Side-chain replacements in a minibinder against ribosomal protein bS6

The target is small ribosomal subunit protein bS6 from Dehalococcoides: MAASELLKSRVENLRDYELVVILTTDTPKEKVEAILEGISKTIAEKDGSFTEVNHWGKRKLAYLIGRYGEGYYVFIKMKAKPSSIRKINADLRISEQVIRHMAINMDEE

The starting design is a 65-residue minibinder: NELSPGEKVREMKKLKKIRRGLLARLLMHLSKVMQGNPKDKHIEAISGLMDELMKVYAAMAEVAQ

Modelled complex:
């Protein structure tokens, strides 16, 4: 067994994830792109990549969250390692522009 | 601590069942949005289901402590 094959057996596998991010509607377009670029860089460090990015735009929330009745929805399909998703979740949790986020492991669903 | 180990196992199983149902509904709405032009009702349902899932995850964390 080559050393590279042994190392791969101990490394996390890429999984299919879907990420919903709901941003505040007053988030500047440049900041939206910076957030997405940050997510992309985080997964790319471990061989991940976006497979699809959909800006659903400004849409209603199911109910008011703080002063917001609407949010800016971004839907992302990606291949990523679980450790990258944990970092993304941590980063998004502390971002003031993020109303809600959820990453779903599609290989488990 | 109010729950016994057996009660914690039973409560966690109940919460996992609720989570599974909410995830199935969330994934159904996501699939419909991704298949074509999304309708606001499907998008609005996504935010509500995400909030319900967050409540279930918080309850699961409380049981697991």
């Amino acid at each position: 067994m080559a050393a590279s094959e042994l190392l791969k057996s101990r490394v996390e596998n890429l999984r299919d994830y879907e990420l919903v991010v709901i941003l505040t509607t007053d988030t500047p377009k440049e900041k939206v792109e910076a957030i997405l670029e940050g997510i992309s860089k985080t997964i790319a460090e471990k061989d991940g990549s976006f497979t699809e990015v959909n800006h659903w735009g400004k849409r209603k929330l199911a109910y008011l969250i703080g002063r917001y009745g609407e949010g800016y929805y971004v839907f992302i399909k990606m291949k990523a390692k679980p450790s990258s998703i944990r970092k993304i979740n941590a980063d998004l949790r502390i971002s003031e522009q993020v109303i809600r986020h959820m990453a779903i492991n599609m290989d488990e669903e | 601590n109010e729950l016994s180990p057996g009660e914690k196992v039973r409560e966690m199983k109940k919460l996992k069942k609720i989570r599974r149902g909410l995830l199935a509904r969330l994934l159904m709405h996501l699939s419909k949005v991704m298949q074509g032009n999304p309708k606001d009702k499907h998008i609005e349902a996504i935010s509500g289901l995400m909030d319900e899932l967050m409540k279930v995850y918080a309850a699961m964390a409380e049981v697991a402590q």

The site lies mostly on the target's strands, where Val20, Ile22, Trp56, Tyr73, Phe75, Met102 and Ile104 form a largely hydrophobic surface. It also takes in the target's basic Arg59, Lys60 and Arg100 and loop residues Leu61 to Tyr63. The binder covers it with two helices joined by a loop. All structures and outcomes here are computed, and none has been checked by experiment.

Trial 1 changes Pro38 to Thr in the binder's loop, where the proline only grazes target Arg59. This replacement would probably improve binding, and it is carried forward. Thr38 makes a backbone hydrogen bond to Arg59, and binder Asp51 gains packing against target Arg100. Removing the rigid proline ring may let the loop settle into a better hydrogen-bonding position.

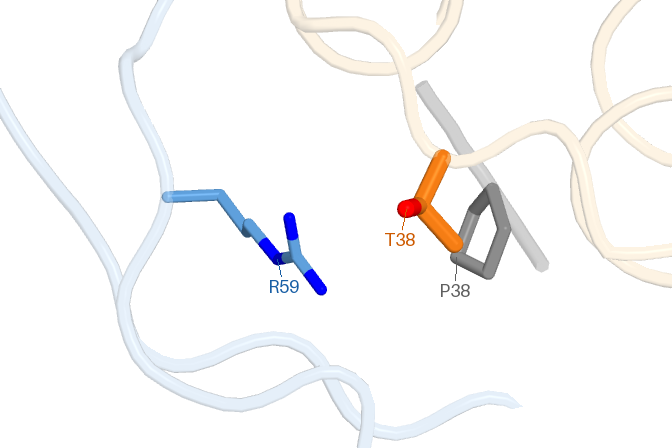
Pro38 to Thr beside target Arg59, with the old side chain gray, the new one orange and the target blue. Each close-up shows one of several predicted models, with close polar atoms joined by dashes; the text goes by what most predictions agree on, which may be fewer bonds.

Trial 2 changes Leu27 to Asn in the binder's first helix, where the leucine rests on target Ile104, Met106 and Glu109. The replacement is expected to weaken binding, so Leu27 stays. Asn27 keeps only a faint contact with Ile104, and its polar amide may be poorly suited to these mostly nonpolar neighbours.

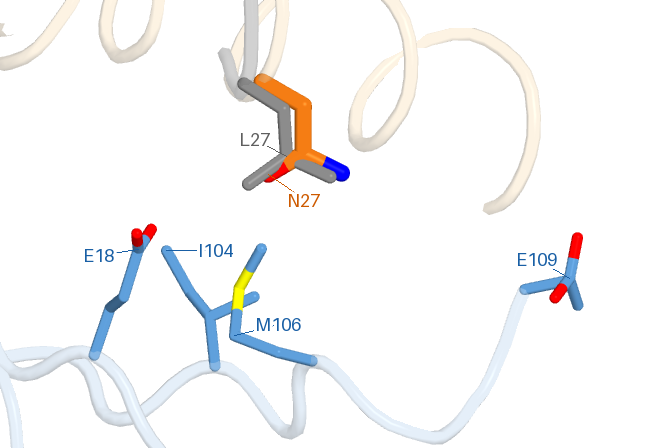
Leu27 to Asn, with target Ile104, Met106 and Glu109.

Trial 3 changes Glu44 to Gln in the binder's second helix, where the glutamate lies against target Lys60. The variant is predicted to grip about as tightly as the best design so far and is set aside. Gln44 still meets Lys60, and it also contacts target Leu61 and hydrogen bonds to its backbone. The negative charge appears dispensable, despite the nearby lysine.

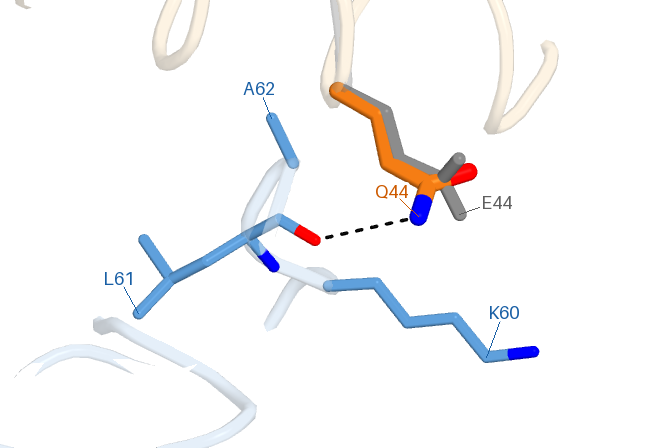
Glu44 to Gln, with target Lys60, Leu61 and Ala62.

Trial 4 changes Leu30 to Ile in the first helix, at a position facing target Trp56 and Phe75. The change seems to help predicted binding and is kept. Ile30 touches the same aromatic rings, while binder Met34 picks up contact with Trp56. Isoleucine branches closer to the backbone and may fit this surface better, though its own contacts do not explain the gain.

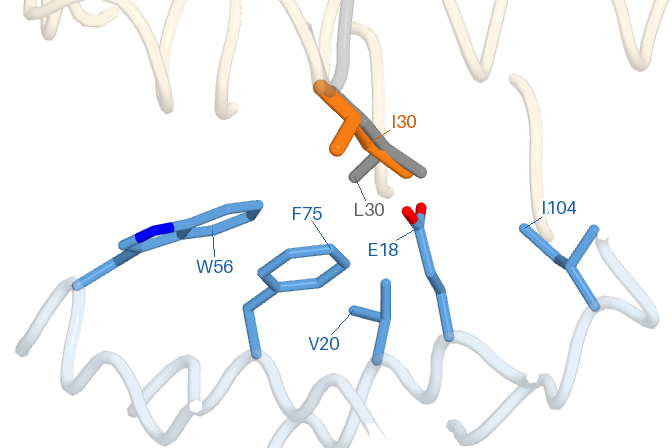
Leu30 to Ile, with target Val20, Trp56 and Phe75.

Trial 5 repeats Leu27 to Asn, now with Ile30 present and the leucine still against target Ile104, Met106 and Glu109. The prediction is again that this is detrimental to binding, and it is dropped. Asn27 only skims those residues and target Glu18. As before, the amide probably finds no good partner to make up for any water it sheds.

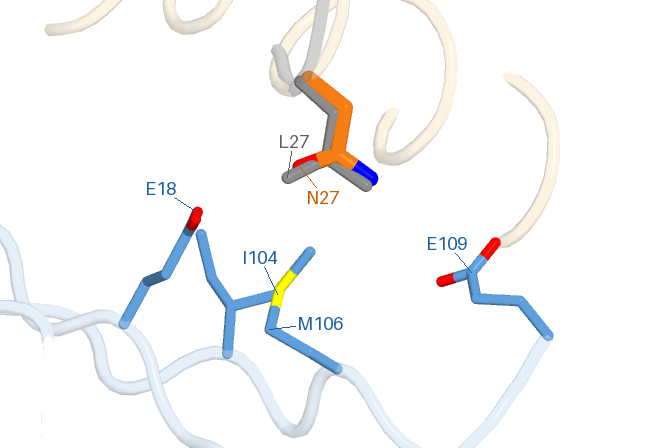
Leu27 to Asn, with target Glu18, Ile104, Met106 and Glu109.

Trial 6 changes Ile30 to Glu, where the isoleucine sits on target Trp56 and Phe75. Modelled with the target, this variant appears a far weaker binder, and Ile30 stays. The binder cannot be placed reliably, so its new contacts are unknown. A likely cause is the cost of burying a carboxylate against aromatic rings.

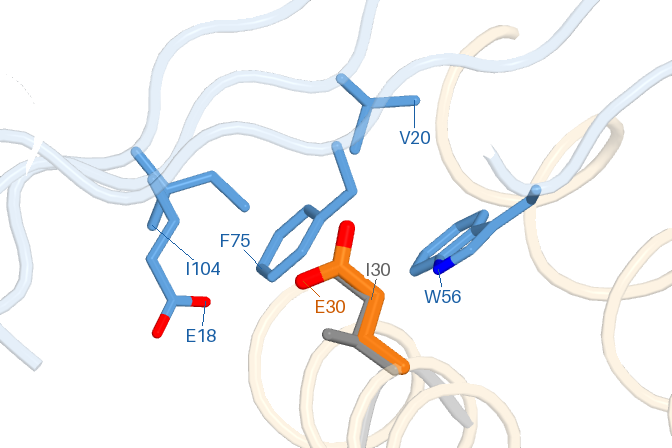
Ile30 to Glu, laid onto the earlier design's pose, with target Val20, Trp56 and Phe75.

Trial 7 changes Ser47 to Asp in the second helix. The serine nestles against target Leu61 and Tyr73, hydrogen bonding to Tyr73 and the backbone of Ala62. Binding would probably be severely compromised, so Ser47 is retained. Asp47 keeps those bonds and adds backbone hydrogen bonds with target Tyr63 and Arg100, but leaves Leu61. Contacts also shift along the first helix: binder Arg19 gains a salt bridge to target Glu108, while binder Ile30 and Met34 both lose target Trp56. The larger, charged group may be accommodated only by disturbing hydrophobic packing elsewhere.

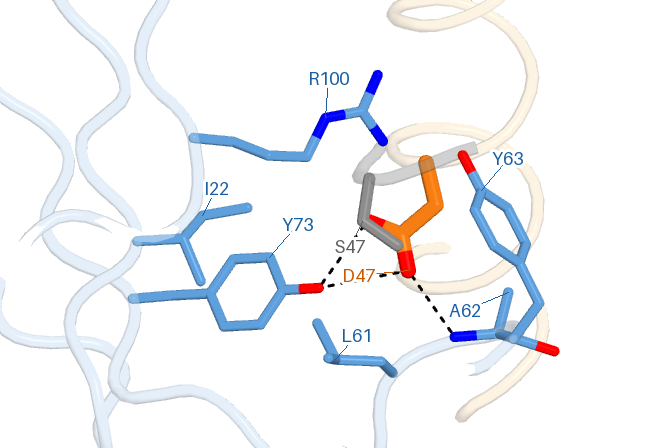
Ser47 to Asp, with target Leu61, Ala62, Tyr63, Tyr73 and Arg100.

Trial 8 changes Glu44 to Asp, shortening the side chain that lies along target Lys60. This is expected to weaken binding and is not kept. Asp44 hardly reaches target Lys60 and Ala62, and binder Ser47 loses its packing against target Leu61. Since the charge is unchanged, the shorter reach is the likely cause.

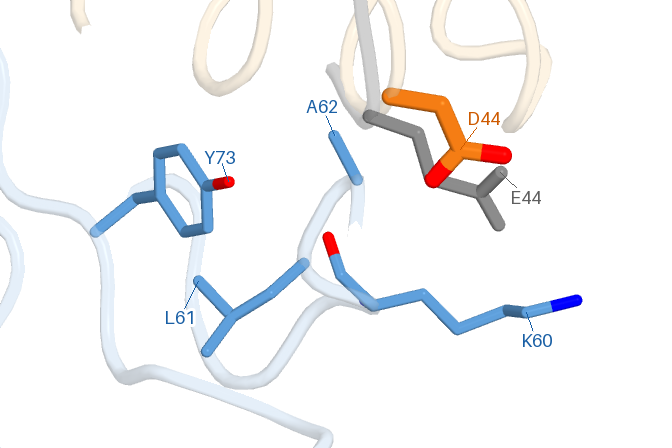
Glu44 to Asp, with target Lys60, Leu61 and Ala62.

Trial 9 changes Asp51 to Asn in the second helix. The aspartate lies against target Tyr63 and Arg100, with a hydrogen bond to the former and a salt bridge to the latter. The modelled grip is about as tight as that of the best design so far, which keeps Asp51. Asn51 is left with a hydrogen bond to Arg100, and binder Leu27 loses target Glu109. The neutral bond may be an adequate substitute for the salt bridge.

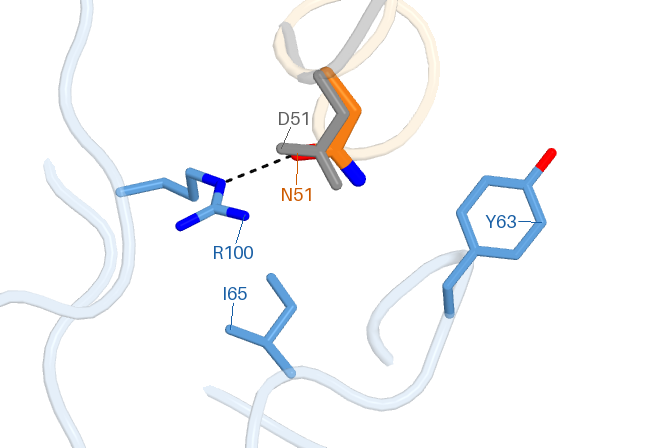
Asp51 to Asn, with target Tyr63, Ile65 and Arg100.

Trial 10 changes Ile30 to Trp, again at the position against target Trp56 and Phe75. The change seems to hurt predicted binding badly and is discarded. Trp30 contacts target Glu18, Leu19, Val20, Phe75 and Ile104 and hydrogen bonds to Glu18, but no longer meets Trp56. Binder Thr38 gains contact with Trp56, whereas binder Ile46 loses it and binder Leu26 loses Ile104. The bulky indole probably wedges neighbouring side chains away from their partners.

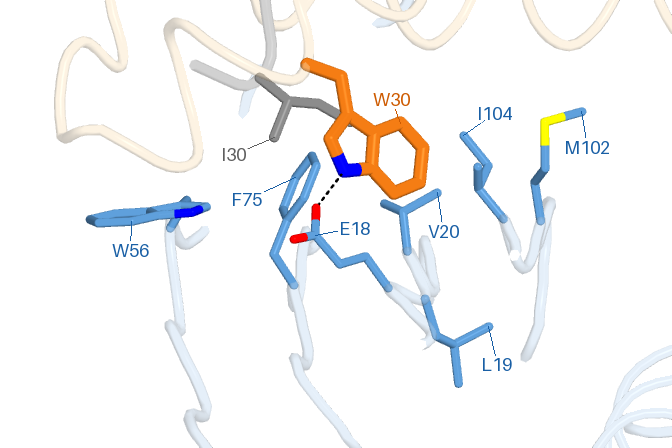
Ile30 to Trp, with target Glu18, Val20, Trp56, Phe75 and Ile104.

Trial 11 changes Leu23 to Thr in the first helix, where the leucine has no consistent target contact in the best design so far. The replacement is computed to be roughly neutral for binding, and Leu23 stays. Thr23 brushes target Ile104, while binder Leu27 loses target Glu109 and binder Asp40 loses its salt bridge to target Arg59. These contacts appear to contribute little.

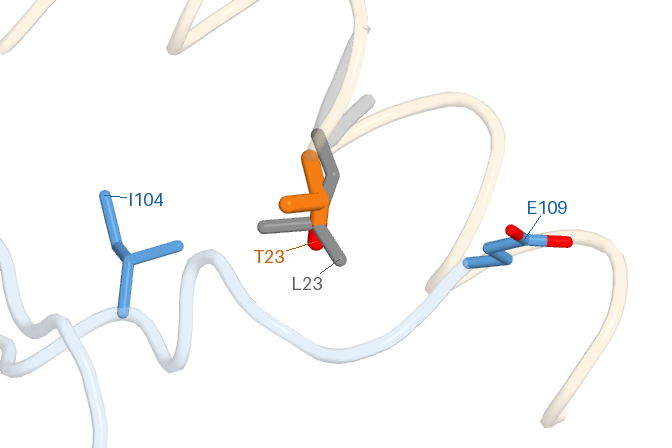
Leu23 to Thr, with target Ile104 and Glu109.

Trial 12 changes Ile43 to Phe in the second helix, where the isoleucine touches target Arg59 and Tyr73. In the modelled complex the variant appears a stronger binder, and it becomes the best design so far. Phe43 keeps both partners, reaches target Trp56 and makes a backbone hydrogen bond to Tyr73. Nearby, binder Thr38, Asp40 and Glu44 gain packing against target Arg59, Lys60 and Leu61, respectively. The ring probably fills the space among the aromatics and the arginine more fully. That seems to outweigh losing the Asp40 salt bridge and the packing of binder Leu27 and Asp51 against target Ile104 and Tyr63.

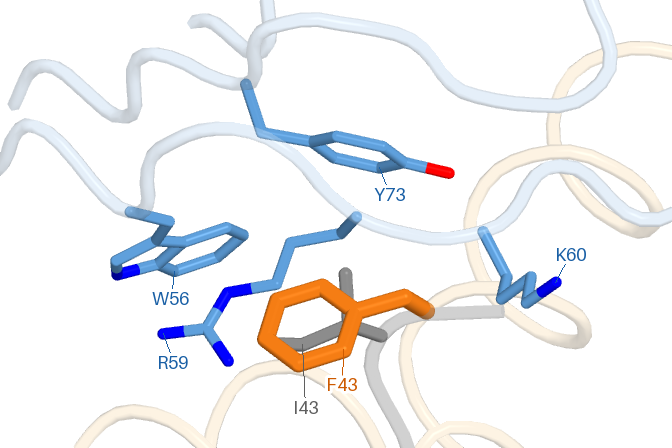
Ile43 to Phe, with target Trp56, Arg59, Lys60 and Tyr73.

Trial 13 changes Ser31 to Ala, at a position in the first helix with no lasting target contact. Binding would probably be unaffected, and Ser31 stays. Ala31 does not engage the target either, so alanine's greater preference for helices brings no evident benefit.

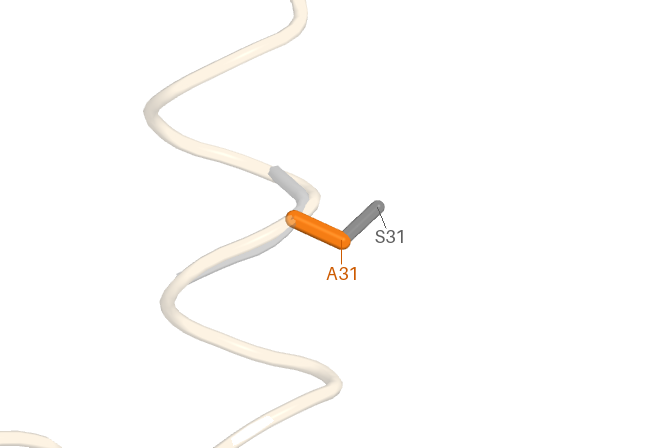
Ser31 to Ala, with no target residue close enough to draw.

Trial 14 changes Leu27 to Ile, with the leucine now resting on target Met106 and Glu109. This is expected to leave binding as it is and is not adopted. Ile27 keeps only Met106, and binder Asp51 regains packing against target Tyr63. The exact shape of this nonpolar side chain seems unimportant.

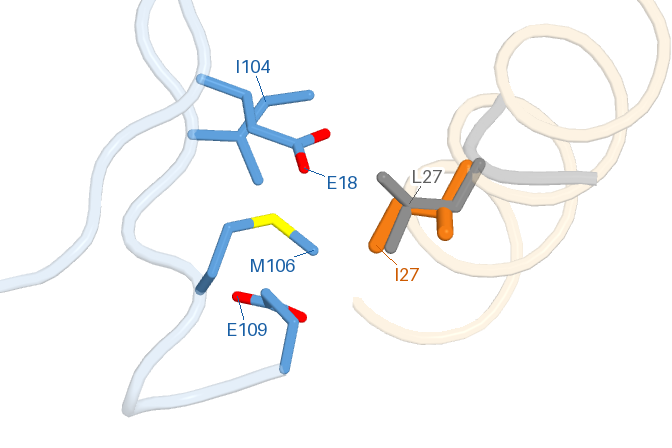
Leu27 to Ile, with target Ile104, Met106 and Glu109.

Trial 15 changes Leu27 to Ala, trimming the side chain that meets target Met106 and Glu109. The variant is predicted to hold about as tightly as the best design so far, and Leu27 remains. Ala27 has no persistent target contact, which suggests that asparagine suffers more from its polarity than from lost packing. The comparison is imperfect, because the asparagine trials use designs in which Leu27 also reaches target Ile104.

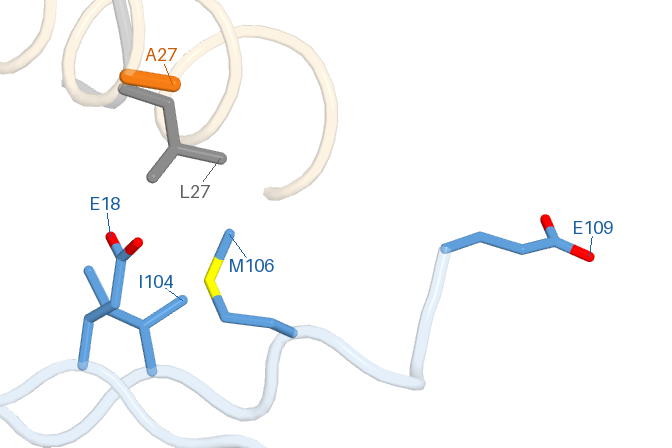
Leu27 to Ala, with target Ile104, Met106 and Glu109.

Trial 16 changes Glu44 to Arg, reversing the charge of a residue that now touches target Lys60, Leu61 and Ala62. The change seems to do little to predicted binding, so Glu44 stays. Arg44 keeps the same partners while bringing its positive charge close to that of Lys60. Together with the glutamine and aspartate variants, this suggests that length matters more than charge here.

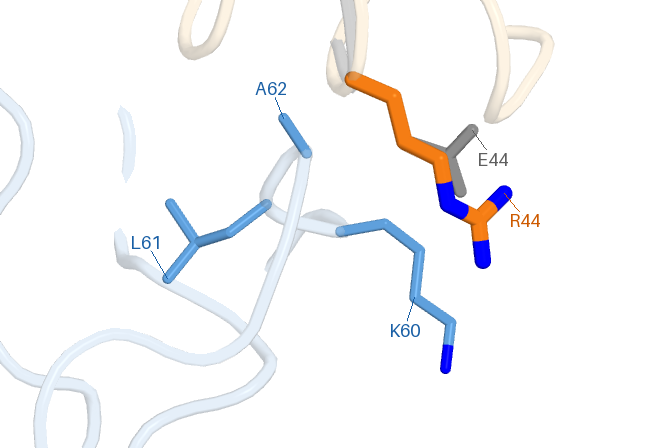
Glu44 to Arg, with target Lys60, Leu61 and Ala62.

The best design overall combines Pro38 to Thr, Leu30 to Ile and Ile43 to Phe: NELSPGEKVREMKKLKKIRRGLLARLLMHISKVMQGNTKDKHFEAISGLMDELMKVYAAMAEVAQ

It is predicted to bind far better than the starting design, and its interface is modelled with confidence.

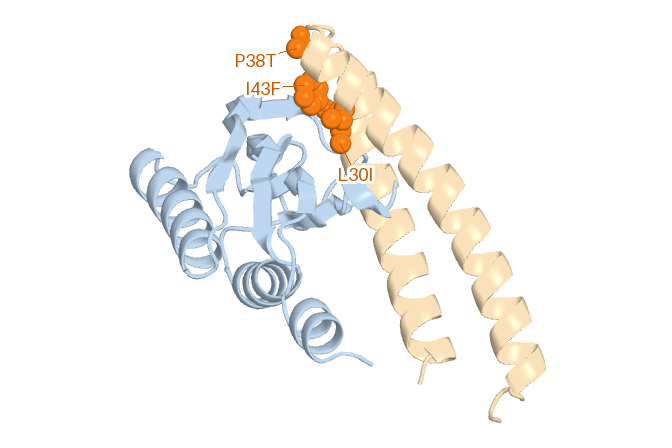
The whole final complex, with the target pale blue, the binder pale orange and the side chains that differ from the start as orange spheres.

The predictions favor a binder that fits hydrophobic side chains closely around target Trp56, Tyr73 and Phe75. That means a medium-sized nonpolar residue at binder position 30, with isoleucine the best of those tried, and phenylalanine at 43, supported by Val33, Met34 and Ile46. Along the target's stretch from Arg59 to Ala62, they favor threonine over proline at 38, a long side chain of any charge at 44 and a small hydrogen-bonding serine at 47. Binder Leu26, Met50, Leu53, Met54 and Tyr57 cover the surface around target Val20, Arg100, Met102 and Ile104, though no trial tests them.

Binder positions 23, 31 and 51 tolerate the replacements tried, and 27 accepts isoleucine or alanine. The predictions disfavor glutamate or tryptophan at 30 and aspartate at 47 most strongly, followed by aspartate at 44 and asparagine at 27. Extra hydrogen bonds do not appear to compensate for disturbed packing around target Trp56.